The starting design is a 123-residue nanobody with no reliably predicted way of sitting on its target, a sequence from a Bacillus peptide ABC transporter substrate-binding protein. All structures and effects on binding here are computed, not measured.

Target sequence: MEFLMTEKQKQFYWKKKRLVELKLQGLTHKQVREQLNEELREKGIKEVSLSYVKVYWHQFNKQQNG

Starting nanobody: ELQLVESGGGLVQAGGSLTVSCAASGFTFSTSAMGWSRQAPGKERELVAMIDRNGFTLYADTVEGRFTISRDNAKNTLYLQMNSLKPEDTAMYYCVANVESGSSPDDEDSTYWGQGTQVTVSG

Predicted structure:
Amino acid sequence: MEFLMTEKQKQFYWKKKRLVELKLQGLTHKQVREQLNEELREKGIKEVSLSYVKVYWHQFNKQQNG
Amino acid sequence: ELQLVESGGGLVQAGGSLTVSCAASGFTFSTSAMGWSRQAPGKERELVAMIDRNGFTLYADTVEGRFTISRDNAKNTLYLQMNSLKPEDTAMYYCVANVESGSSPDDEDSTYWGQGTQVTVSG
């Protein structure tokens, strides 16, 4: 798995994992966006919207769009 | 009344194994994202492992390959199997539940924490 993943795929999974980590720390959607975007800016990756956080967490937790 | 009650902590030698459990009640366990967080003395709390409603898991890099999270929806119980324990795994381990407040993406979830169970790894 490790050597089969592109840099794009690695960034996707990191963003996903980090969002979940922050939500499970008890942060609100707004706080998650603020912290995640600070970290994304340092990595040179495009920031996410508040809607991204809300929709992604909702879809992830329910896995309804699979 | 929502409750998260951790158990199974204790003193273990480095290289050893331990399983901690979390008994959950007062919410729909089977549809909630569950996790374990830990806090070592003088350190910030960190998420160790998470498991969602479908059994998908995520682990902190520091424990991947050594720890296994699992859930038993029939017993409303969350588990963390810890193998190859190190002194740096010494911490208070908290059960975490993320409970949906509504069906809309705009609704904020509520995050609940148990009282914790102490794991001490000597070596």

Each candidate is built on and compared with the reference, the best design so far. Numbering runs sequentially along each chain rather than following an antibody scheme.

## Candidate 1: N98Y and E100Q

Q: Do N98Y and E100Q give the nanobody better predicted affinity than the reference has?

A: No, predicted affinity is poorer. These mutations add an aromatic ring and remove a negative charge in CDR3, the third binding loop. Neither design docks convincingly, so contacts cannot explain the loss.

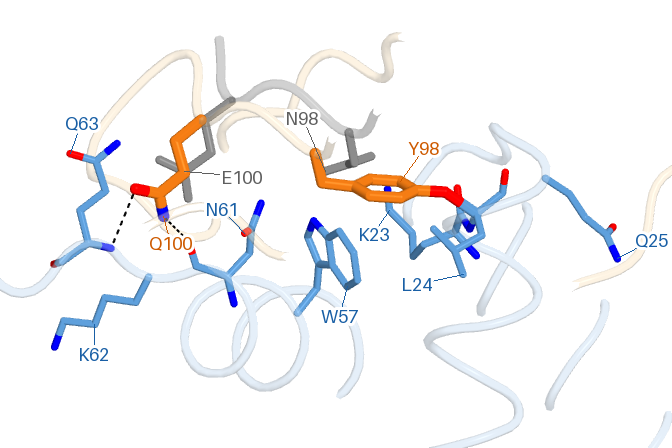
N98Y and E100Q, with old side chains in gray, new ones in orange and target residues including Lys23, Trp57 and Asn61 in blue. Throughout, dashed lines are the polar contacts of just the one model drawn; the description keeps to bonds found in a majority of the models.

## Candidate 2: D106G

Q: Is D106G a gain-of-affinity mutation in the model?

A: No, it reduces modelled affinity. Glycine removes a charge from CDR3 and may loosen the loop, but there is no dependable pose to check that against.

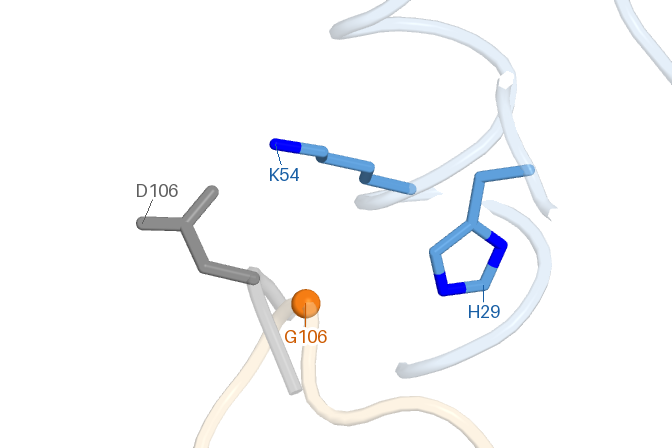
D106G with target residues His29 and Lys54.

## Candidate 3: L58M

Q: So if I introduce L58M, does predicted binding go down?

A: No, it is predicted to hold about steady. This CDR2 swap keeps the side chain hydrophobic and yields a credible pose, with Met58 against the target's Lys17 and Val20. The starting design remains the reference.

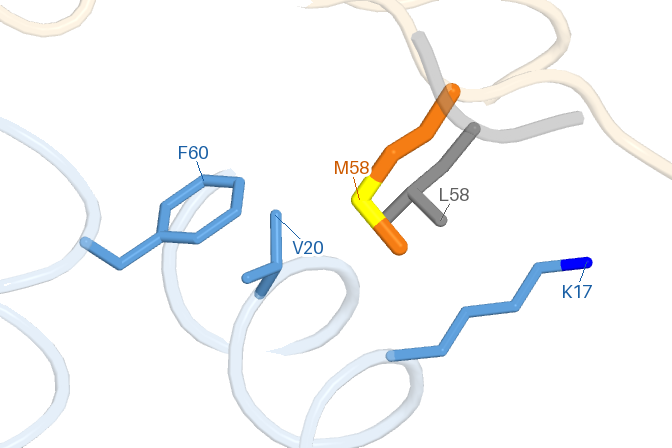
L58M with target residues Lys17, Val20 and Phe60.

## Candidate 4: N54S and L58M

Q: With N54S and L58M, is computed binding increased, decreased or unchanged?

A: Computed binding is decreased. Since L58M alone is roughly neutral, the shorter side chain at CDR2 position 54 is the likelier cause, though the pose is too uncertain to say why.

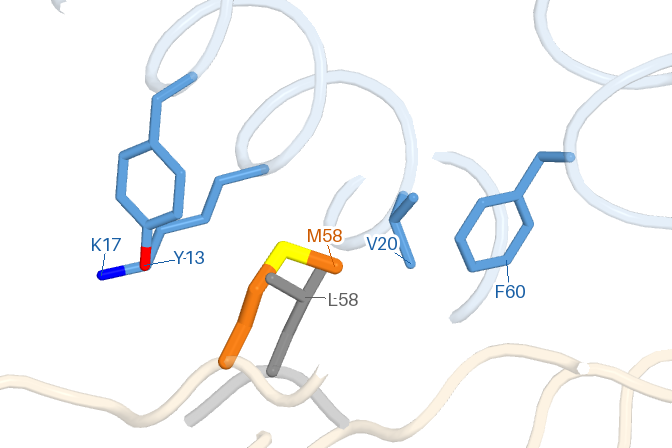
L58M with target residues Tyr13, Lys17, Val20 and Phe60.

## Candidate 5: S103T, D107N, D109I and T111L

Q: Do S103T, D107N, D109I and T111L give better expected affinity than the reference has?

A: No, expected affinity is poorer. CDR3 loses two negative charges and gains two hydrophobic side chains. With four changes and no trustworthy pose, the cause stays open.

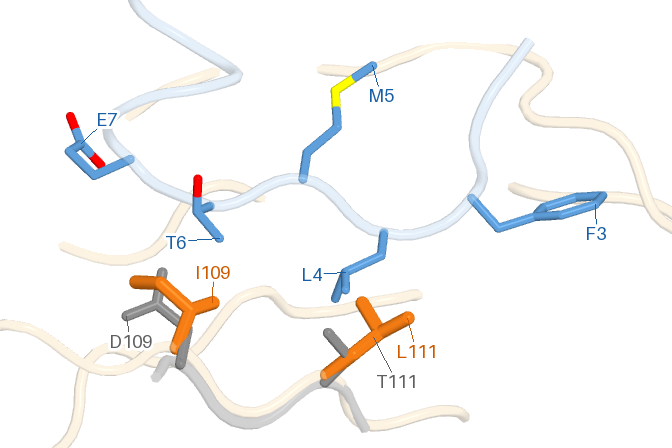
T111L and D109I, with the old binder laid onto the new pose and target residues Phe3 through Glu7.

## Candidate 6: M50I and D52T

Q: Do M50I and D52T make a predicted gain-of-affinity pair?

A: Yes, predicted affinity improves greatly, and the nanobody takes up a well-defined pose. In CDR2, Ile50 meets a hydrophobic patch formed by the target's helical residues Val20, Leu24, Trp57 and Phe60. The binder's Thr52 rests against target Phe60 and Asn61 and hydrogen-bonds to the backbone of Gln63.

Neutral threonine plausibly suits this spot better than aspartate, whose charge is costly to bury, but this candidate does not separate the two mutations. Both carry forward into the new reference.

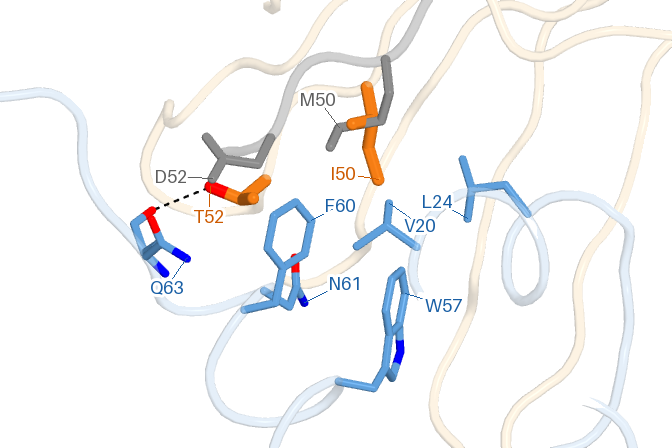
M50I and D52T with target residues Val20, Leu24, Trp57, Phe60, Asn61 and Gln63.

## Candidate 7: D106Y

Q: If I introduce D106Y, does modelled binding go down?

A: Yes, it drops in the model. Asp106 in CDR3 forms a salt bridge with the target's Lys54. Tyrosine still touches that lysine but cannot pair with its charge, which probably accounts for the loss.

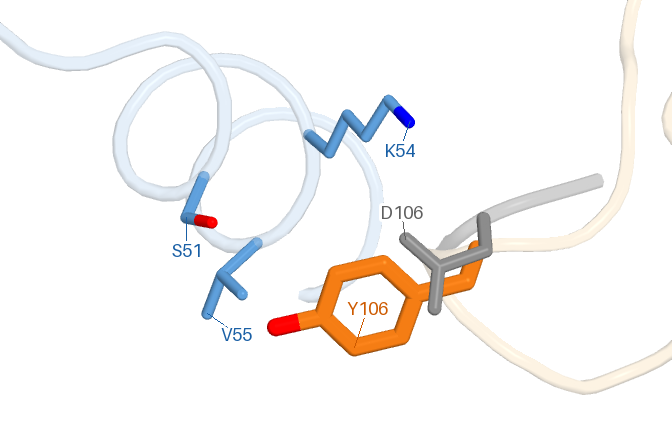
D106Y with target residues Ser51, Lys54 and Val55.

## Candidate 8: T52S

Q: Is the predicted effect of T52S on binding an increase, a decrease or no change?

A: A predicted decrease. Serine keeps contact with target Phe60 but loses Asn61 and the hydrogen bond to Gln63. Elsewhere, the binder's Thr31 loses its bond to target Asn61, and its Glu108 replaces Asp109 as partner to target Lys23. Threonine's methyl group may help seat CDR2 in this sequence.

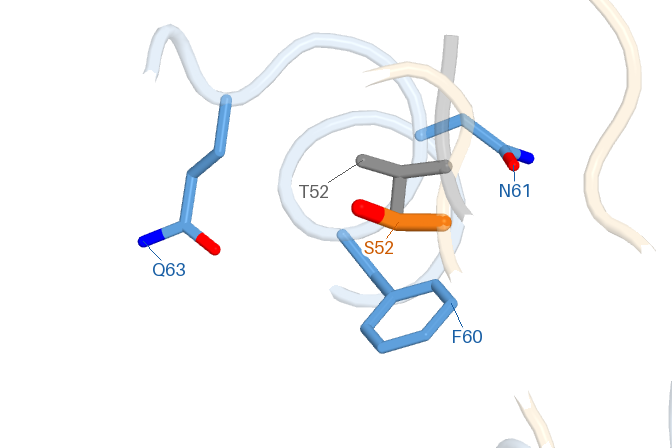
T52S with target residues Phe60, Asn61 and Gln63.

## Candidate 9: A33P, T52S, L58M and E100Q

Q: Do A33P, T52S, L58M and E100Q give better computed affinity than the reference has?

A: Yes, computed affinity is better. In CDR1, Pro33 keeps alanine's contact with target Trp57 and adds Asn61. The binder's Met58 reaches target Val20 as well as the Lys17 and Phe60 that leucine touches. Its Gln100, like the glutamate it replaces, only grazes the target.

Here the binder's Ser52 retains all of threonine's contacts, so serine's effect seems to depend on its neighbours. Binder Ile50 and Arg53 lose touch with target Trp57 and Lys62, respectively. No single mutation can take the credit, and all four enter the reference.

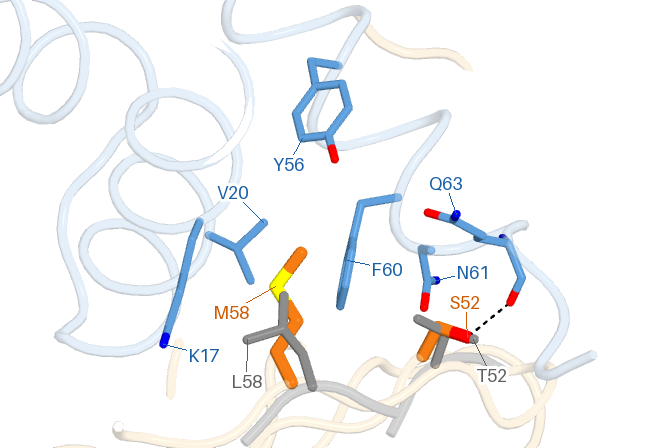
L58M and T52S with target residues including Lys17, Val20, Phe60 and Gln63.

## Candidate 10: I50M

Q: Is I50M expected to be a gain-of-affinity mutation?

A: Yes, expected affinity improves. The restored methionine keeps isoleucine's contacts with target Val20, Glu21 and Leu24 but gives up Phe60, and the binder's Asn54 stops packing against target Lys62. These losses do not explain the gain, though a flexible, unbranched chain may fit with less strain.

Met50 joins the reference. The result also suggests that the earlier jump owes more to D52T than to M50I.

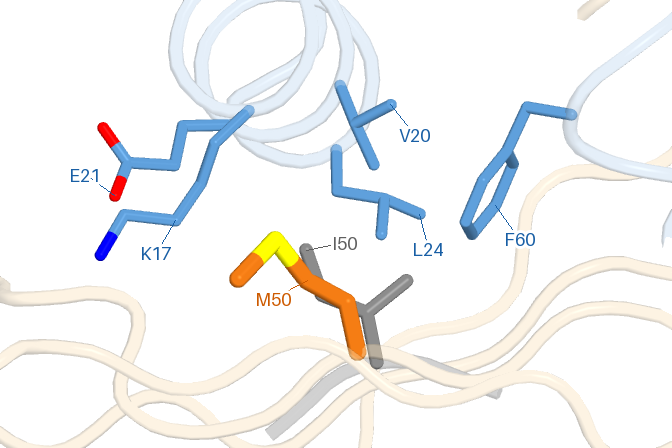
I50M with target residues including Val20, Glu21, Leu24 and Phe60.

## Candidate 11: P33W and D106W

Q: So if I introduce P33W and D106W, does predicted binding go down?

A: Yes, it is predicted to drop sharply, and the pose becomes uncertain. Tryptophan may be too bulky where the binder's Pro33 meets target Trp57 and Asn61, and at position 106 it cannot form the salt bridge to target Lys54. Either or both could be responsible.

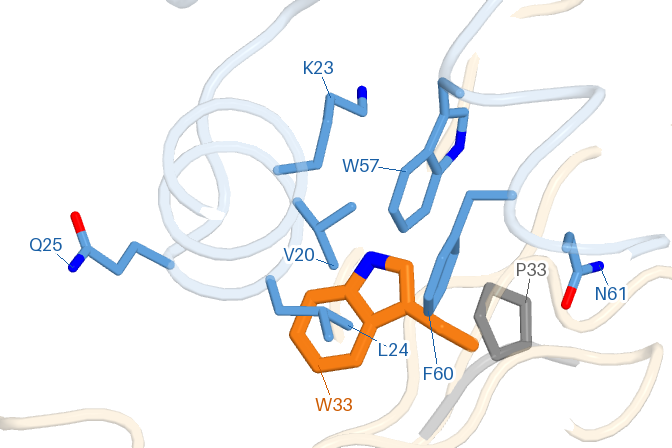
P33W, with the variant laid onto the earlier design's pose and target residues including Trp57, Phe60 and Asn61.

## Candidate 12: P33A, S52K, N98Q and D109S

Q: Do P33A, S52K, N98Q and D109S leave modelled binding increased, decreased or unchanged?

A: Greatly decreased in the model, and the pose shifts. The binder's long Lys52 keeps target Phe60 but loses serine's contacts with Asn61 and Gln63, while its Ala33 leaves target Trp57 and Asn61 for a backbone hydrogen bond to Gln64. In CDR3, Gln98 adds contact with target Leu24, and Ser109 still bonds to target Trp57 but lacks the charge to pair with Lys23. Their separate costs cannot be untangled here.

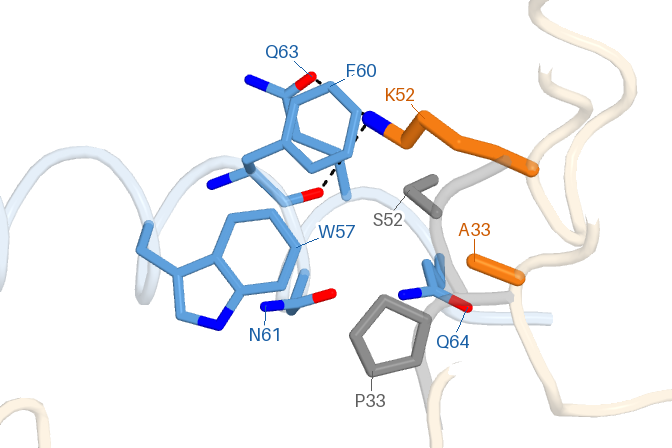
S52K and P33A with target residues Trp57, Phe60, Asn61, Gln63 and Gln64.

## Candidate 13: N98Q

Q: Does N98Q alone give better predicted affinity than the reference has?

A: No, predicted affinity is far poorer. The binder's Asn98 lies against target Trp57. Glutamine, one carbon longer, also reaches target Leu24 and the backbone of Lys23, apparently displacing its CDR3 neighbours: Val96 loses target Leu24, while Asp109 and Thr111 lose their bonds to target Lys23. A new salt bridge from binder Glu108 to that lysine does not seem to compensate.

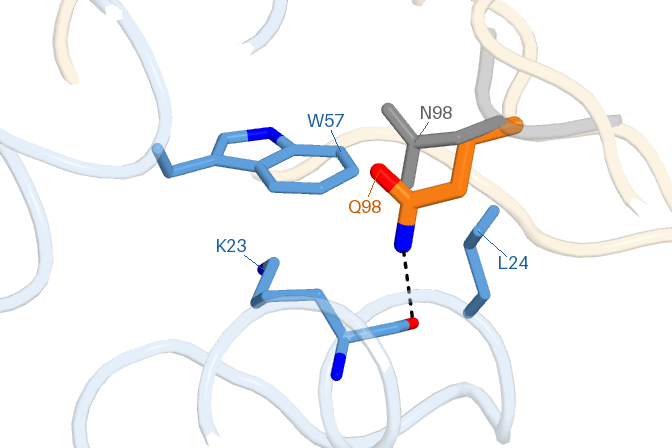
N98Q with target residues Lys23, Leu24 and Trp57.

## Candidate 14: N98D and S104G

Q: Are N98D and S104G a gain-of-affinity pair in the model?

A: No, they greatly reduce modelled affinity. Binder position 98 still contacts target Trp57 and position 104 still brushes target His58, but the binder's Thr111 loses its hydrogen bond to the target backbone at Lys23. That hardly explains so large a drop. A partly buried charge or a floppier loop may contribute.

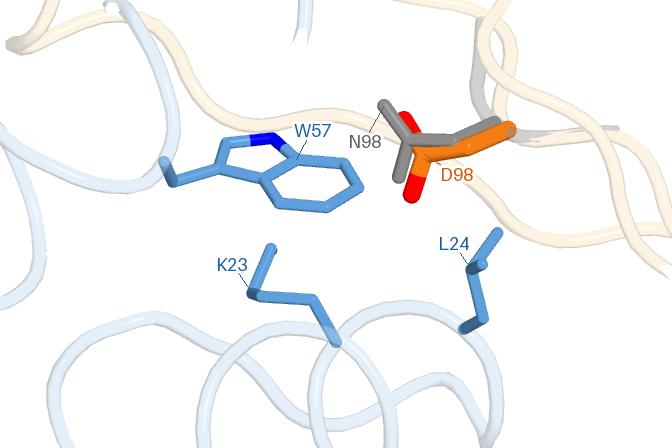
N98D with target residues Lys23, Leu24 and Trp57.

## Candidate 15: S32M and F56R

Q: If I introduce S32M and F56R, does computed binding go down?

A: Yes, computed binding falls steeply, leaving no reliable pose. Ser32 in CDR1 only skims target Asn61, whereas Phe56 in CDR2 lies against target Phe60, Gln63 and Gln64. Trading that ring for a charged arginine could be costly, though the larger Met32 may also interfere.

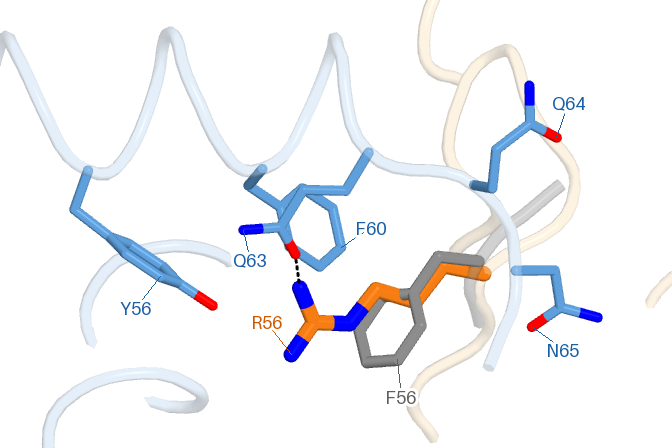
F56R with target residues including Phe60, Gln63 and Gln64.

## Candidate 16: Y59I and N98I

Q: With Y59I and N98I, is predicted binding increased, decreased or unchanged?

A: Predicted binding is greatly decreased. CDR2 position 59 keeps its backbone hydrogen bond to target Lys17. The binder's Ile98 touches target Leu24 as well as Trp57, but its Thr111 again loses the bond to target Lys23. A branched hydrophobic residue may unsettle CDR3, although losing the binder's Tyr59 could matter too.

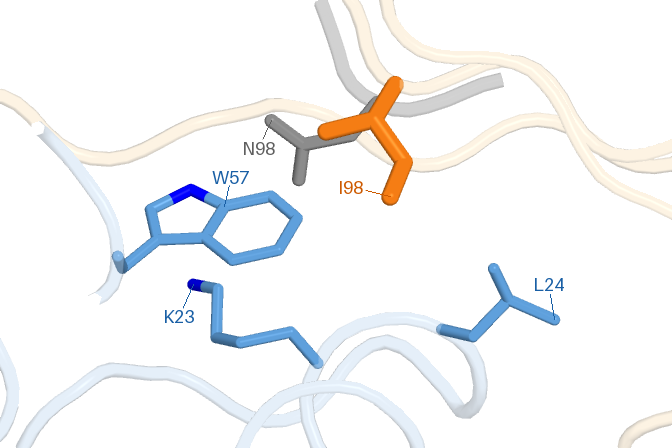
N98I with target residues Lys23, Leu24 and Trp57.

## The overall picture

Candidate 10 ranks best, with far better predicted binding than the start. It differs by A33P, D52S, L58M and E100Q.

Final sequence: ELQLVESGGGLVQAGGSLTVSCAASGFTFSTSPMGWSRQAPGKERELVAMISRNGFTMYADTVEGRFTISRDNAKNTLYLQMNSLKPEDTAMYYCVANVQSGSSPDDEDSTYWGQGTQVTVSG

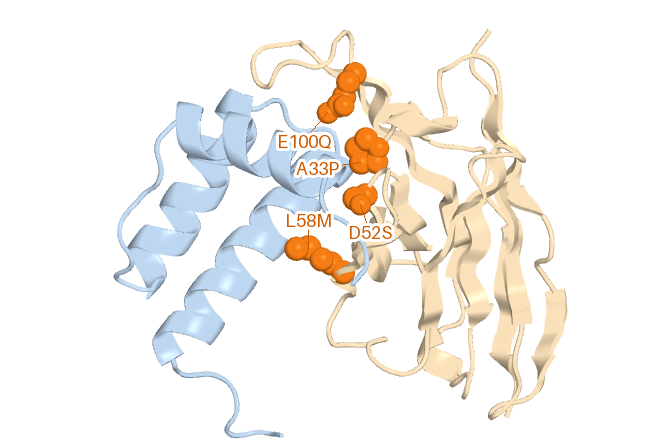
The whole final complex, with the target in pale blue, the binder in pale orange and side chains that differ from the start as orange spheres.

The predictions favor hydrophobic cover for the target's helices. The binder's Leu47, Met50 and Val96 gather around target Leu24, its Met58 spans target Lys17, Val20 and Phe60, and its aromatic Phe56 also meets that phenylalanine. Near target Asn61, they favor compact binder residues: proline at 33 and a small, neutral hydroxyl at 52, either threonine or, with suitable neighbours, serine.

Around this core, they favor acidic partners for the target's lysines, with binder Asp61, Asp106 and Asp109 pairing with target Lys17, Lys54 and Lys23, respectively. Binder position 98 does best as a short, neutral asparagine against target Trp57, leaving the binder's Thr111 bonded to the target backbone.

The clearest things to avoid are lengthening the binder's Asn98 and removing the charge of its Asp106. Bulk at binder position 33 and positive charge at 52 or 56 also look unfavorable, though that evidence comes only from combined mutations.